# Replacing residues in an antibody Fv against chorismate mutase

The target was chorismate mutase from Burkholderia.

Target sequence: MSLNNLRQRIDALDDEIIERLGARLDLVREVAVLKQQSATPVMQPGRVDEVKARCRARGAPLELRGEFVDALYDLIIGEACRIEYEAMSGNE

Starting Fv, numbered sequentially along each chain: VH: QVQLVQSGAEVKKPGASVKVSCKAFGYTFTKHYMHWVRQAPGQGLEWVGWIDPDSGKTNYAQKFQGRVTMTRDTSISTAYMELSRLRSDDTAVYYCARSSDRSAAMAIWGQGTMVTVSS VL: DIQMTQSPSSVSASVGDRVTIACRASESVYYGLNWYQQRPGKAPQLLIYANSYLASGVPSRFSGSGSGTDFTLTINSLQPEDFATYYCQQDWKSPYTFGGGTKLEIK

Predicted starting complex, target first:
């Protein structure tokens, strides 16, 4: 197994990761529409902590360090919040 | 008109407990989280924790873990914060504050309850 | 815990002035930065949520800016009622810590 072969396989996994993130953000855009229709807040207390705890637990058997998963999901949730707050247009 | 009305001032001795109430008016009590925040005289604001009135789930700052208990009675739209094993440095105004319609920020505040701990 | 550092601790200014107040978080708080105003003897009031969004009823002379760890509250054309203490606070990661406050005094 050559180093170049392993790099190509890593590139393919990176493509899948990016596609999954894109799909997640598409769902966030749908959620933003529903939240506006129901007057639901973008964020509730504890929700960020809750998502990170769930993802940390899912990553543990895959040998993903908890600190890494936390940082990753801070970025992912932050981008989701950006999208949802901008959809609200909001100071109200 | 949304408002939070807290119980009156308390004077306690060290080692006692205090239970502060916060009655909600003008909204569906179970639809918003309730925070508790305290302020020692002449000092800044310190977050104590929150309660979800719907489920009763709580989250406390580690500093208060083991001494604070937050509860609610949904039948009278009232949240409670109990602080045990009181010390002189627990002397503060204690506020309840409701989360906003838009975010986790604290949009609606009670008038505050002064708790004085002295020998 | 995320430490929130405000500067300055106090500022003297005149009616009509522009004032800026800084808040720095010890780690990124993403879209979880809030600003509160507290007048003497009163409960705090929410001014700004999610970094830059005005709370209901807050005058447009207040604005919030910044991202990541560095945030600013700006008050344009100070009014007499704006002389108060201002707190930043993050709600991204429990515990939801406050800054130490900035007292805005009339000069």
């Amino acid at each position: 197994m050559s180093l170049n072969n392993l790099r190509q396989r890593i590139d393919a996994l990176d493509d899948e990761i990016i596609e999954r993130l894109g799909a997640r953000l598409d769902l966030v855009r749908e959620v933003a529409v529903l939240k506006q229709q129901s007057a639901t807040p973008v964020m509730q207390p504890g929700r960020v902590d809750e998502v990170k705890a769930r993802c940390r637990a899912r990553g543990a058997p895959l040998e993903l360090r908890g600190e890494f998963v936390d940082a990753l999901y801070d970025l992912i949730i932050g981008e989701a919040c950006r999208i949802e707050y901008e959809a609200m247009s909001g100071n109200e | 008109q949304v408002q939070l009305v807290q119980s009156g001032a308390e004077v306690k001795k060290p080692g006692a407990s205090v239970k502060v109430s916060c009655k909600a008016f003008g909204y569906t009590f179970t639809k918003h989280y309730m925070h508790w925040v305290r302020q020692a005289p002449g000092q800044g604001l310190e977050w104590v924790g929150w309660i979800d009135p719907d489920s009763g789930k709580t989250n406390y700052a580690q500093k208060f873990q083991g001494r604070v208990t937050m509860t609610r009675d949904t039948s009278i739209s009232t949240a409670y914060m109990e602080l045990s094993r009181l010390r002189s440095d627990d002397t503060a105004v204690y506020y309840c504050a409701r989360s906003s319609d838009r975010s986790a920020a604290m949009a609606i505040w009670g008038q505050g309850t002064m708790v004085t701990v002295s020998s | 815990d995320i430490q929130m550092t405000q500067s300055p601790s106090s500022v003297s200014a005149s009616v009509g002035d522009r004032v800026t107040i800084a808040c720095r978080a010890s780690e990124s708080v993403y879209y979880g930065l809030n600003w509160y105003q507290q007048r003497p003897g009163k409960a705090p009031q929410l001014l700004i949520y999610a970094n830059s969004y005005l709370a209901s009823g807050v005058p447009s002379r207040f604005s919030g800016s910044g991202s990541g760890t560095d945030f600013t509250l700006t008050i344009n054309s100070l009014q007499p009622e704006d002389f108060a203490t201002y707190y930043c606070q993050q709600d991204w990661k429990s515990p939801y810590t406050f800054g130490g406050g900035t007292k805005l005094e009339i000069k």

All structures and changes in binding described here were computed, not measured.

## Mutant 1

VH R102I with VL Y30P/Y96T left predicted affinity about the same. VH I102 kept the backbone hydrogen bond to target V42 and extended its packing from target M88 to Y85 and S89. However, VL P30 lost target L75, and VL T96 lacked the tyrosine's hydrogen bond to the target G46 backbone. Gains and losses may have cancelled. The starting design remained the running best.

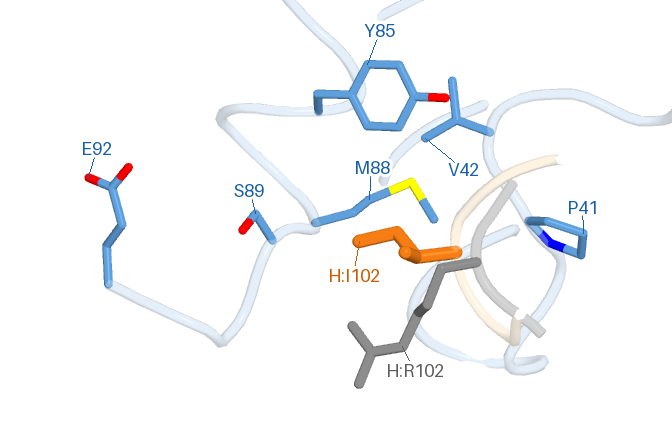
VH R102I is shown near target V42, Y85, M88 and S89, with the old side chain gray, the new one orange and the target blue. In every panel, a dashed line is a polar contact in that particular model; some don't hold up in repeat predictions, and the text doesn't count them.

## Mutant 2

VL Y31M/K93S was predicted to bind more tightly and became the running best. VL Y31 had rested against target G78, C81 and R82, whereas methionine lay against C81, R82 and Y85. Its flexible, nonpolar side chain may have fitted this helical surface better. VL residue 93 only grazed target D49, before and after, but neither replacement was tested alone.

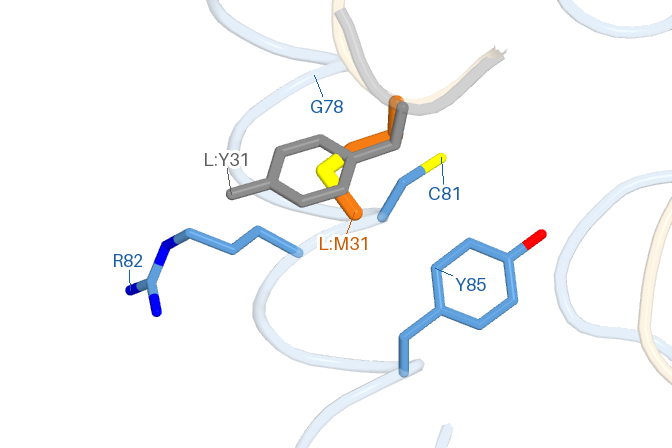
VL Y31M is shown beside target G78, C81, R82 and Y85.

## Mutant 3

With VH R102K, computed binding went up, and the replacement was carried forward. Like arginine, lysine at this CDR-H3 position made a backbone hydrogen bond with target V42 and packed against target M88. Elsewhere, VL Y30 gained contact with target G78. Such similar contacts did not clearly explain the gain.

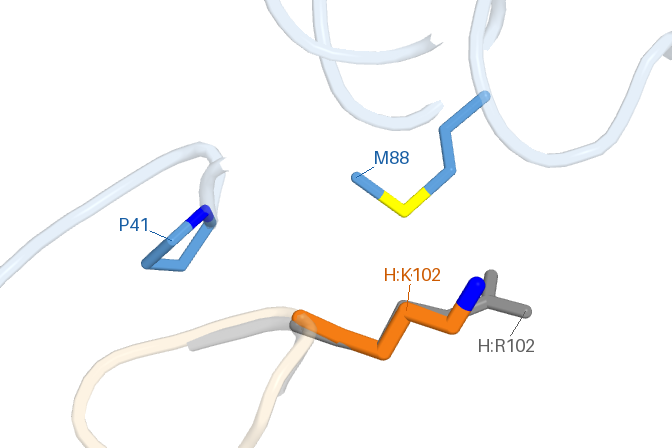
VH R102K is shown with target P41 and M88.

## Mutant 4

Predicted affinity decreased with VL Y53K/A55Q/S93Y, which was set aside. In CDR-L2, VL Y53 had packed against target Y85 and S89, and lysine formed hydrogen bonds to both. VL Y93 added another to target D74, while VL residue 55 stayed out of steady contact. Losing an aromatic ring, or the backbone hydrogen bond from VL S94 to target D49, may have outweighed the new bonds.

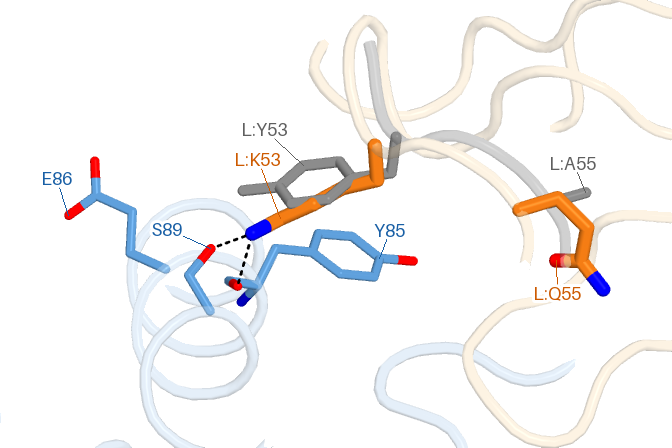
VL Y53K/A55Q is shown with target Y85, E86 and S89.

## Mutant 5

VH K57E/A104D with VL A55Q was predicted to bind far more weakly and was rejected. Reversing the charge at VH 57 removed its salt bridge to target E50. VH A104 had lain along target M43, Q44 and P45, with a backbone hydrogen bond to M43, but aspartate retained only the P45 contact. A carboxylate was probably costly to bury against this loop, although the replacements' effects could not be separated.

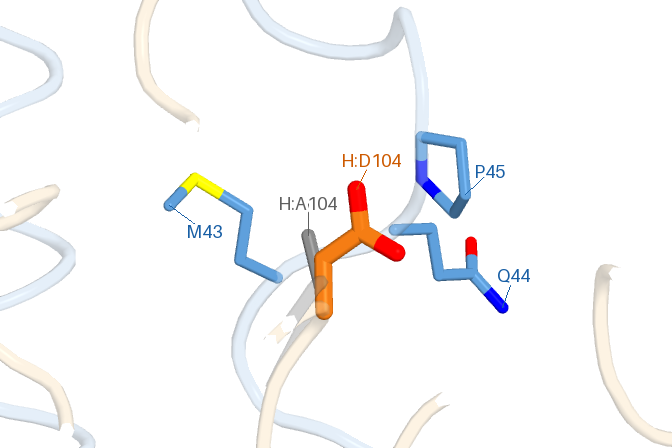
VH A104D is shown against target M43, Q44 and P45.

## Mutant 6

For VH D101G with VL M31Y/Y53K, computed binding went down, so the running best stood. VH residue 101 still only brushed target A39 to P41, though glycine may have loosened CDR-H3. The restored VL Y31 added contact with target G78, while VL K53 bonded to the target Y85 backbone but lost S89. Both mutants containing VL Y53K fared worse, suggesting a preference for tyrosine without proving it.

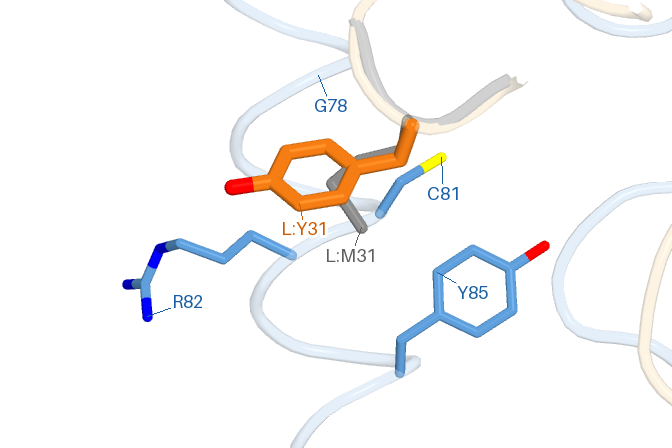
VL M31Y is shown beside target G78, C81, R82 and Y85.

## Mutant 7

The modelled interface deteriorated sharply with VH Y33V/S100W, and neither replacement was kept. VH V33 still touched target P45, and VH W100, despite its size, merely skimmed target P41 as serine had. VL S94 lost its bond to target D49 and VL Y96 its packing against target P45, hinting that the disturbance spread to the other chain.

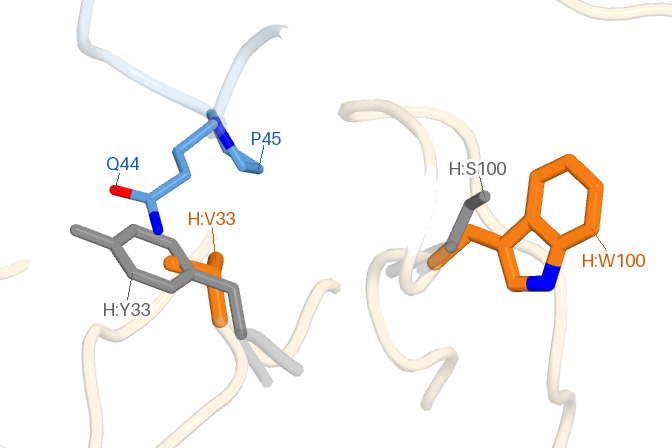
VH Y33V/S100W is shown with target Q44 and P45.

## Mutant 8

VH K57N/K102R with VL Y53R was less likely to bind, by the model, and was dropped. VH N57 lost the salt bridge to target E50, and VH R102 undid the favorable replacement of mutant 3 without altering its contacts. Either could account for the decline, leaving unclear the effect of VL R53, which bonded to the target Y85 backbone and traded target S89 for M88.

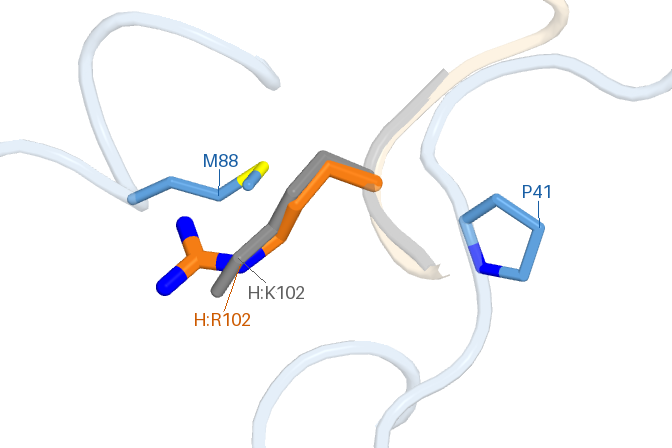
VH K102R is shown with target P41 and M88.

## Mutant 9

VH D101M/K102W with VL S93A made binding much less likely in the model and was discarded. The Fv could not be placed reliably on the target, so its new contacts were unknown. Exchanging two charged residues for bulky hydrophobic ones may have distorted the stretch of CDR-H3 that had paired with the target V42 backbone.

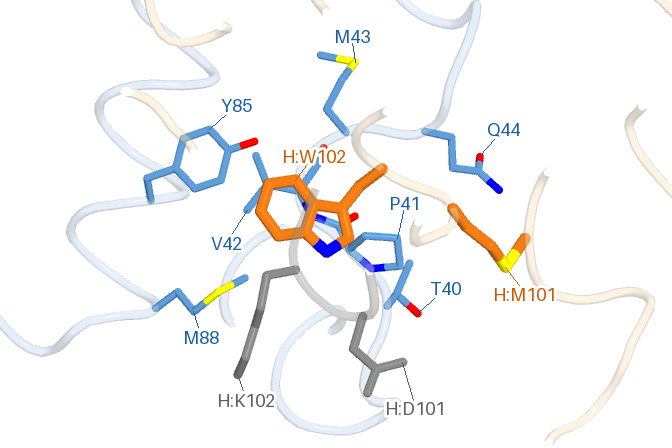
VH D101M/K102W is laid onto the earlier design's pose, near target P41, V42, Y85 and M88.

## Mutant 10

Computed binding fell steeply with VH D101W/S103F and VL S94N, leaving the running best unchanged. No dependable arrangement of the complex emerged. Previously, VH S103 had sat against target Y85 and VL S94 had bonded to target D49. Two large rings in CDR-H3 may simply have lacked room.

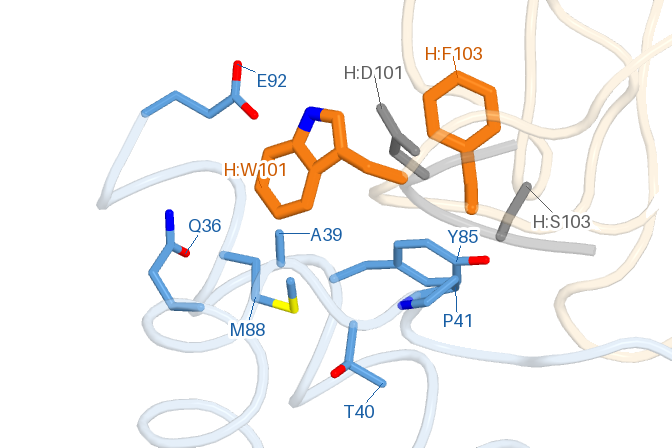
VH D101W/S103F is shown with target A39, T40, P41, Y85 and M88.

## Mutant 11

VH H35D/S100R greatly decreased predicted affinity and was not retained. In CDR-H1, VH H35 had packed against target P45. Aspartate made no lasting contact, and VH S99 also lost its hold on that proline. VH R100 remained at the fringe of target P41. A plausible cause was weaker packing around the proline, whose nonpolar ring offers a carboxylate no partner.

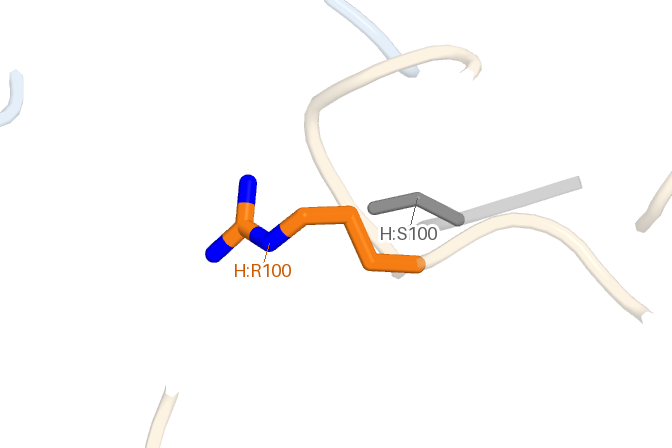
VH S100R is shown, with no target residue near enough to draw.

## Mutant 12

VH S103L alone was predicted to bind much more weakly and was rejected. Serine had packed against target Y85, whereas the larger leucine made only glancing contact with target P41, Y85 and M88. This suggested that a small residue let CDR-H3 settle close to the target, consistent with the result for phenylalanine in mutant 10.

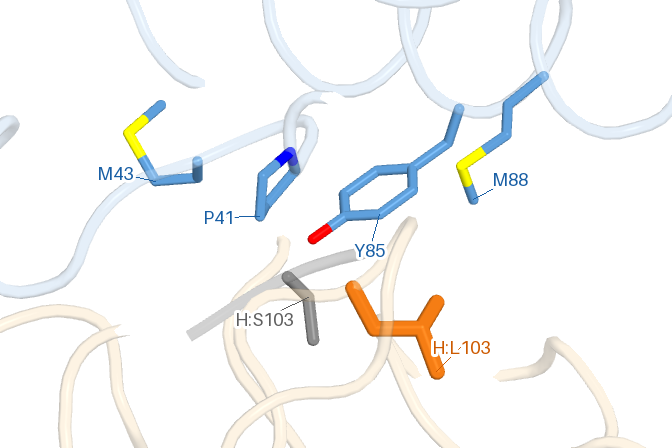
VH S103L is shown among target P41, M43, Y85 and M88.

## Mutant 13

With VH K57N and VL M31Y/S93K, the modelled interface deteriorated, and the running best was retained. The salt bridge to target E50 disappeared again. The VL replacements reversed mutant 2, with VL Y31 regaining target G78 and VL K93 hardly reaching target D49. Both the lost charge pair and the reversal probably contributed.

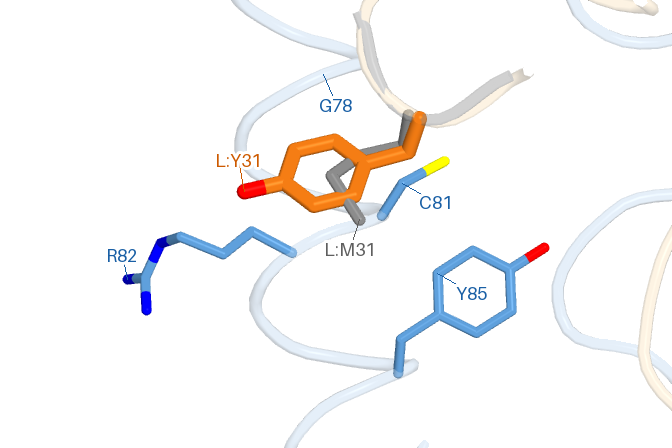
VL M31Y is shown with target G78, C81, R82 and Y85.

## Mutant 14

VH A104P made little difference to computed binding and was not adopted. Proline, which has no amide hydrogen, lost the backbone bond to target M43 but preserved packing against M43, Q44 and P45. That bond therefore seemed dispensable when nonpolar packing survived, and its loss alone was unlikely to explain mutant 5.

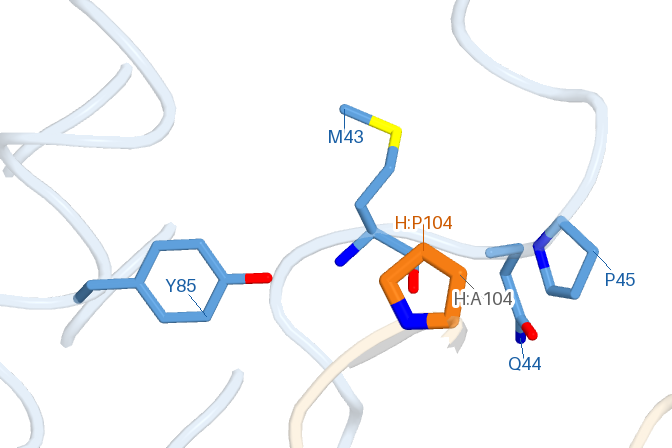
VH A104P is shown beside target M43, Q44, P45 and Y85.

## Mutant 15

VH S103L with VL W92F/S94Y was far less likely to bind, by the model, and was dropped. Its position on the target was too uncertain to assign contacts. VL W92 had packed against target V48, I77, G78 and C81 and donated a hydrogen bond to D74, which a phenylalanine ring cannot do. Since VH S103L was already very damaging alone, the cost of the VL replacements remained unknown.

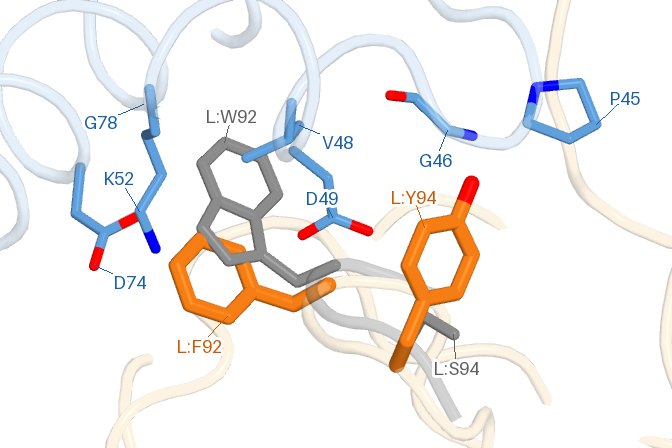
VL W92F/S94Y is laid onto the earlier design's pose, near target V48, D49, D74 and G78.

## Mutant 16

Predicted affinity held roughly steady with VH Y33F, so the running best stood. Phenylalanine kept the contact with target P45 and added Q44, while VL W92 gained packing against target D74. The tyrosine hydroxyl apparently contributed little.

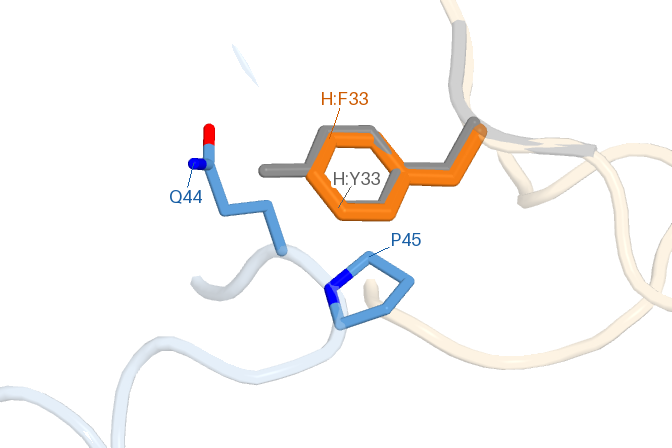
VH Y33F is shown against target Q44 and P45.

## Mutant 17

VH Y33F/S99T with VL Y30A increased predicted affinity and became the running best. VH F33 again met target Q44 and P45, and VH T99 kept serine's contact with P45 while bringing an extra methyl group. VL A30 gave up most of tyrosine's contact with target D74, L75 and G78, but VL M31 gained G78 and VL W92 packed against D74. Trimming the ring may have let these neighbors settle. Because VH Y33F alone was neutral, the gain probably required at least one of the other replacements.

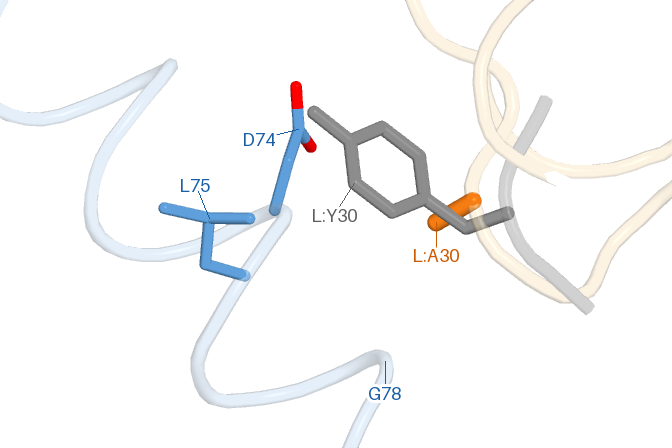
VL Y30A is shown beside target D74, L75 and G78.

## Mutant 18

With VL A30K/W92I, computed binding went down sharply, and the pair was discarded. The model gave no trustworthy placement of the Fv. Isoleucine could supply neither tryptophan's broad ring nor its side-chain hydrogen bond to target D74, making it the likelier cause, though lysine at the peripheral VL position 30 may have contributed.

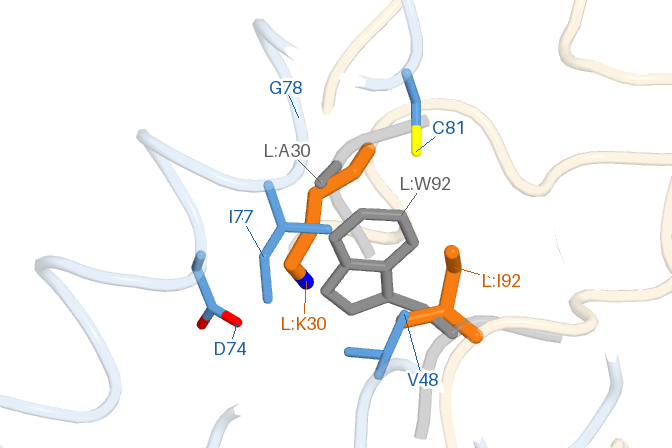
VL A30K/W92I is shown with target V48, D74, I77, G78 and C81.

## The final design

Mutant 17 was the best overall, carrying VH Y33F/S99T/R102K and VL Y30A/Y31M/K93S. It was predicted to bind far more tightly than the starting Fv. Its interface was modelled with confidence and included a salt bridge from VH K102 to target E92.

Final sequences: VH: QVQLVQSGAEVKKPGASVKVSCKAFGYTFTKHFMHWVRQAPGQGLEWVGWIDPDSGKTNYAQKFQGRVTMTRDTSISTAYMELSRLRSDDTAVYYCARTSDKSAAMAIWGQGTMVTVSS VL: DIQMTQSPSSVSASVGDRVTIACRASESVAMGLNWYQQRPGKAPQLLIYANSYLASGVPSRFSGSGSGTDFTLTINSLQPEDFATYYCQQDWSSPYTFGGGTKLEIK

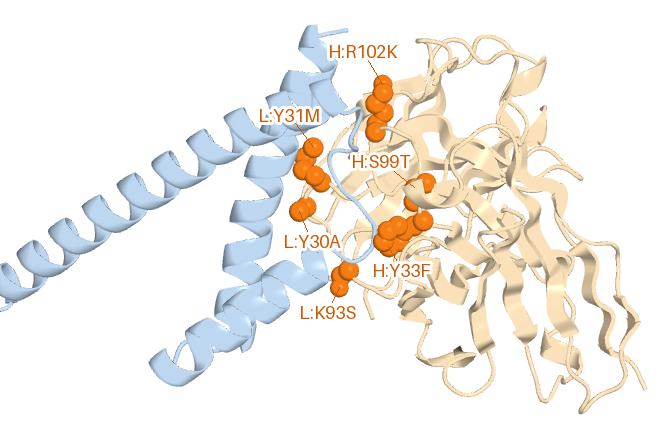
The final complex is shown with the target pale blue, the Fv pale orange and the replaced side chains as orange spheres.

## What the target wanted from a binder

At the target loop around P45, the predictions favored close packing by VH F33, H35, W50, T99 and A104, together with VL Y96. Either phenylalanine or tyrosine served at VH 33, and compact, nonpolar alanine or proline at VH 104. Lysines suited VH 57 and VH 102, opposite target E50 and E92.

Along the target helix from D74 to M88, they favored a broad tryptophan at VL 92, a flexible methionine at VL 31, and a small serine at VH 103, which met target Y85 alongside VL Y49, A50 and Y53. Small residues sufficed at VL 30 and 93.

The clearest thing to avoid was bulk at VH 103. Evidence from combined replacements also argued against acidic residues at VH 35, 57 and 104, tryptophan at VH 100 to 102, and loss of the rings at VH 33, VL 53 or VL 92. Extra hydrogen bonds did not in themselves ensure tighter predicted binding.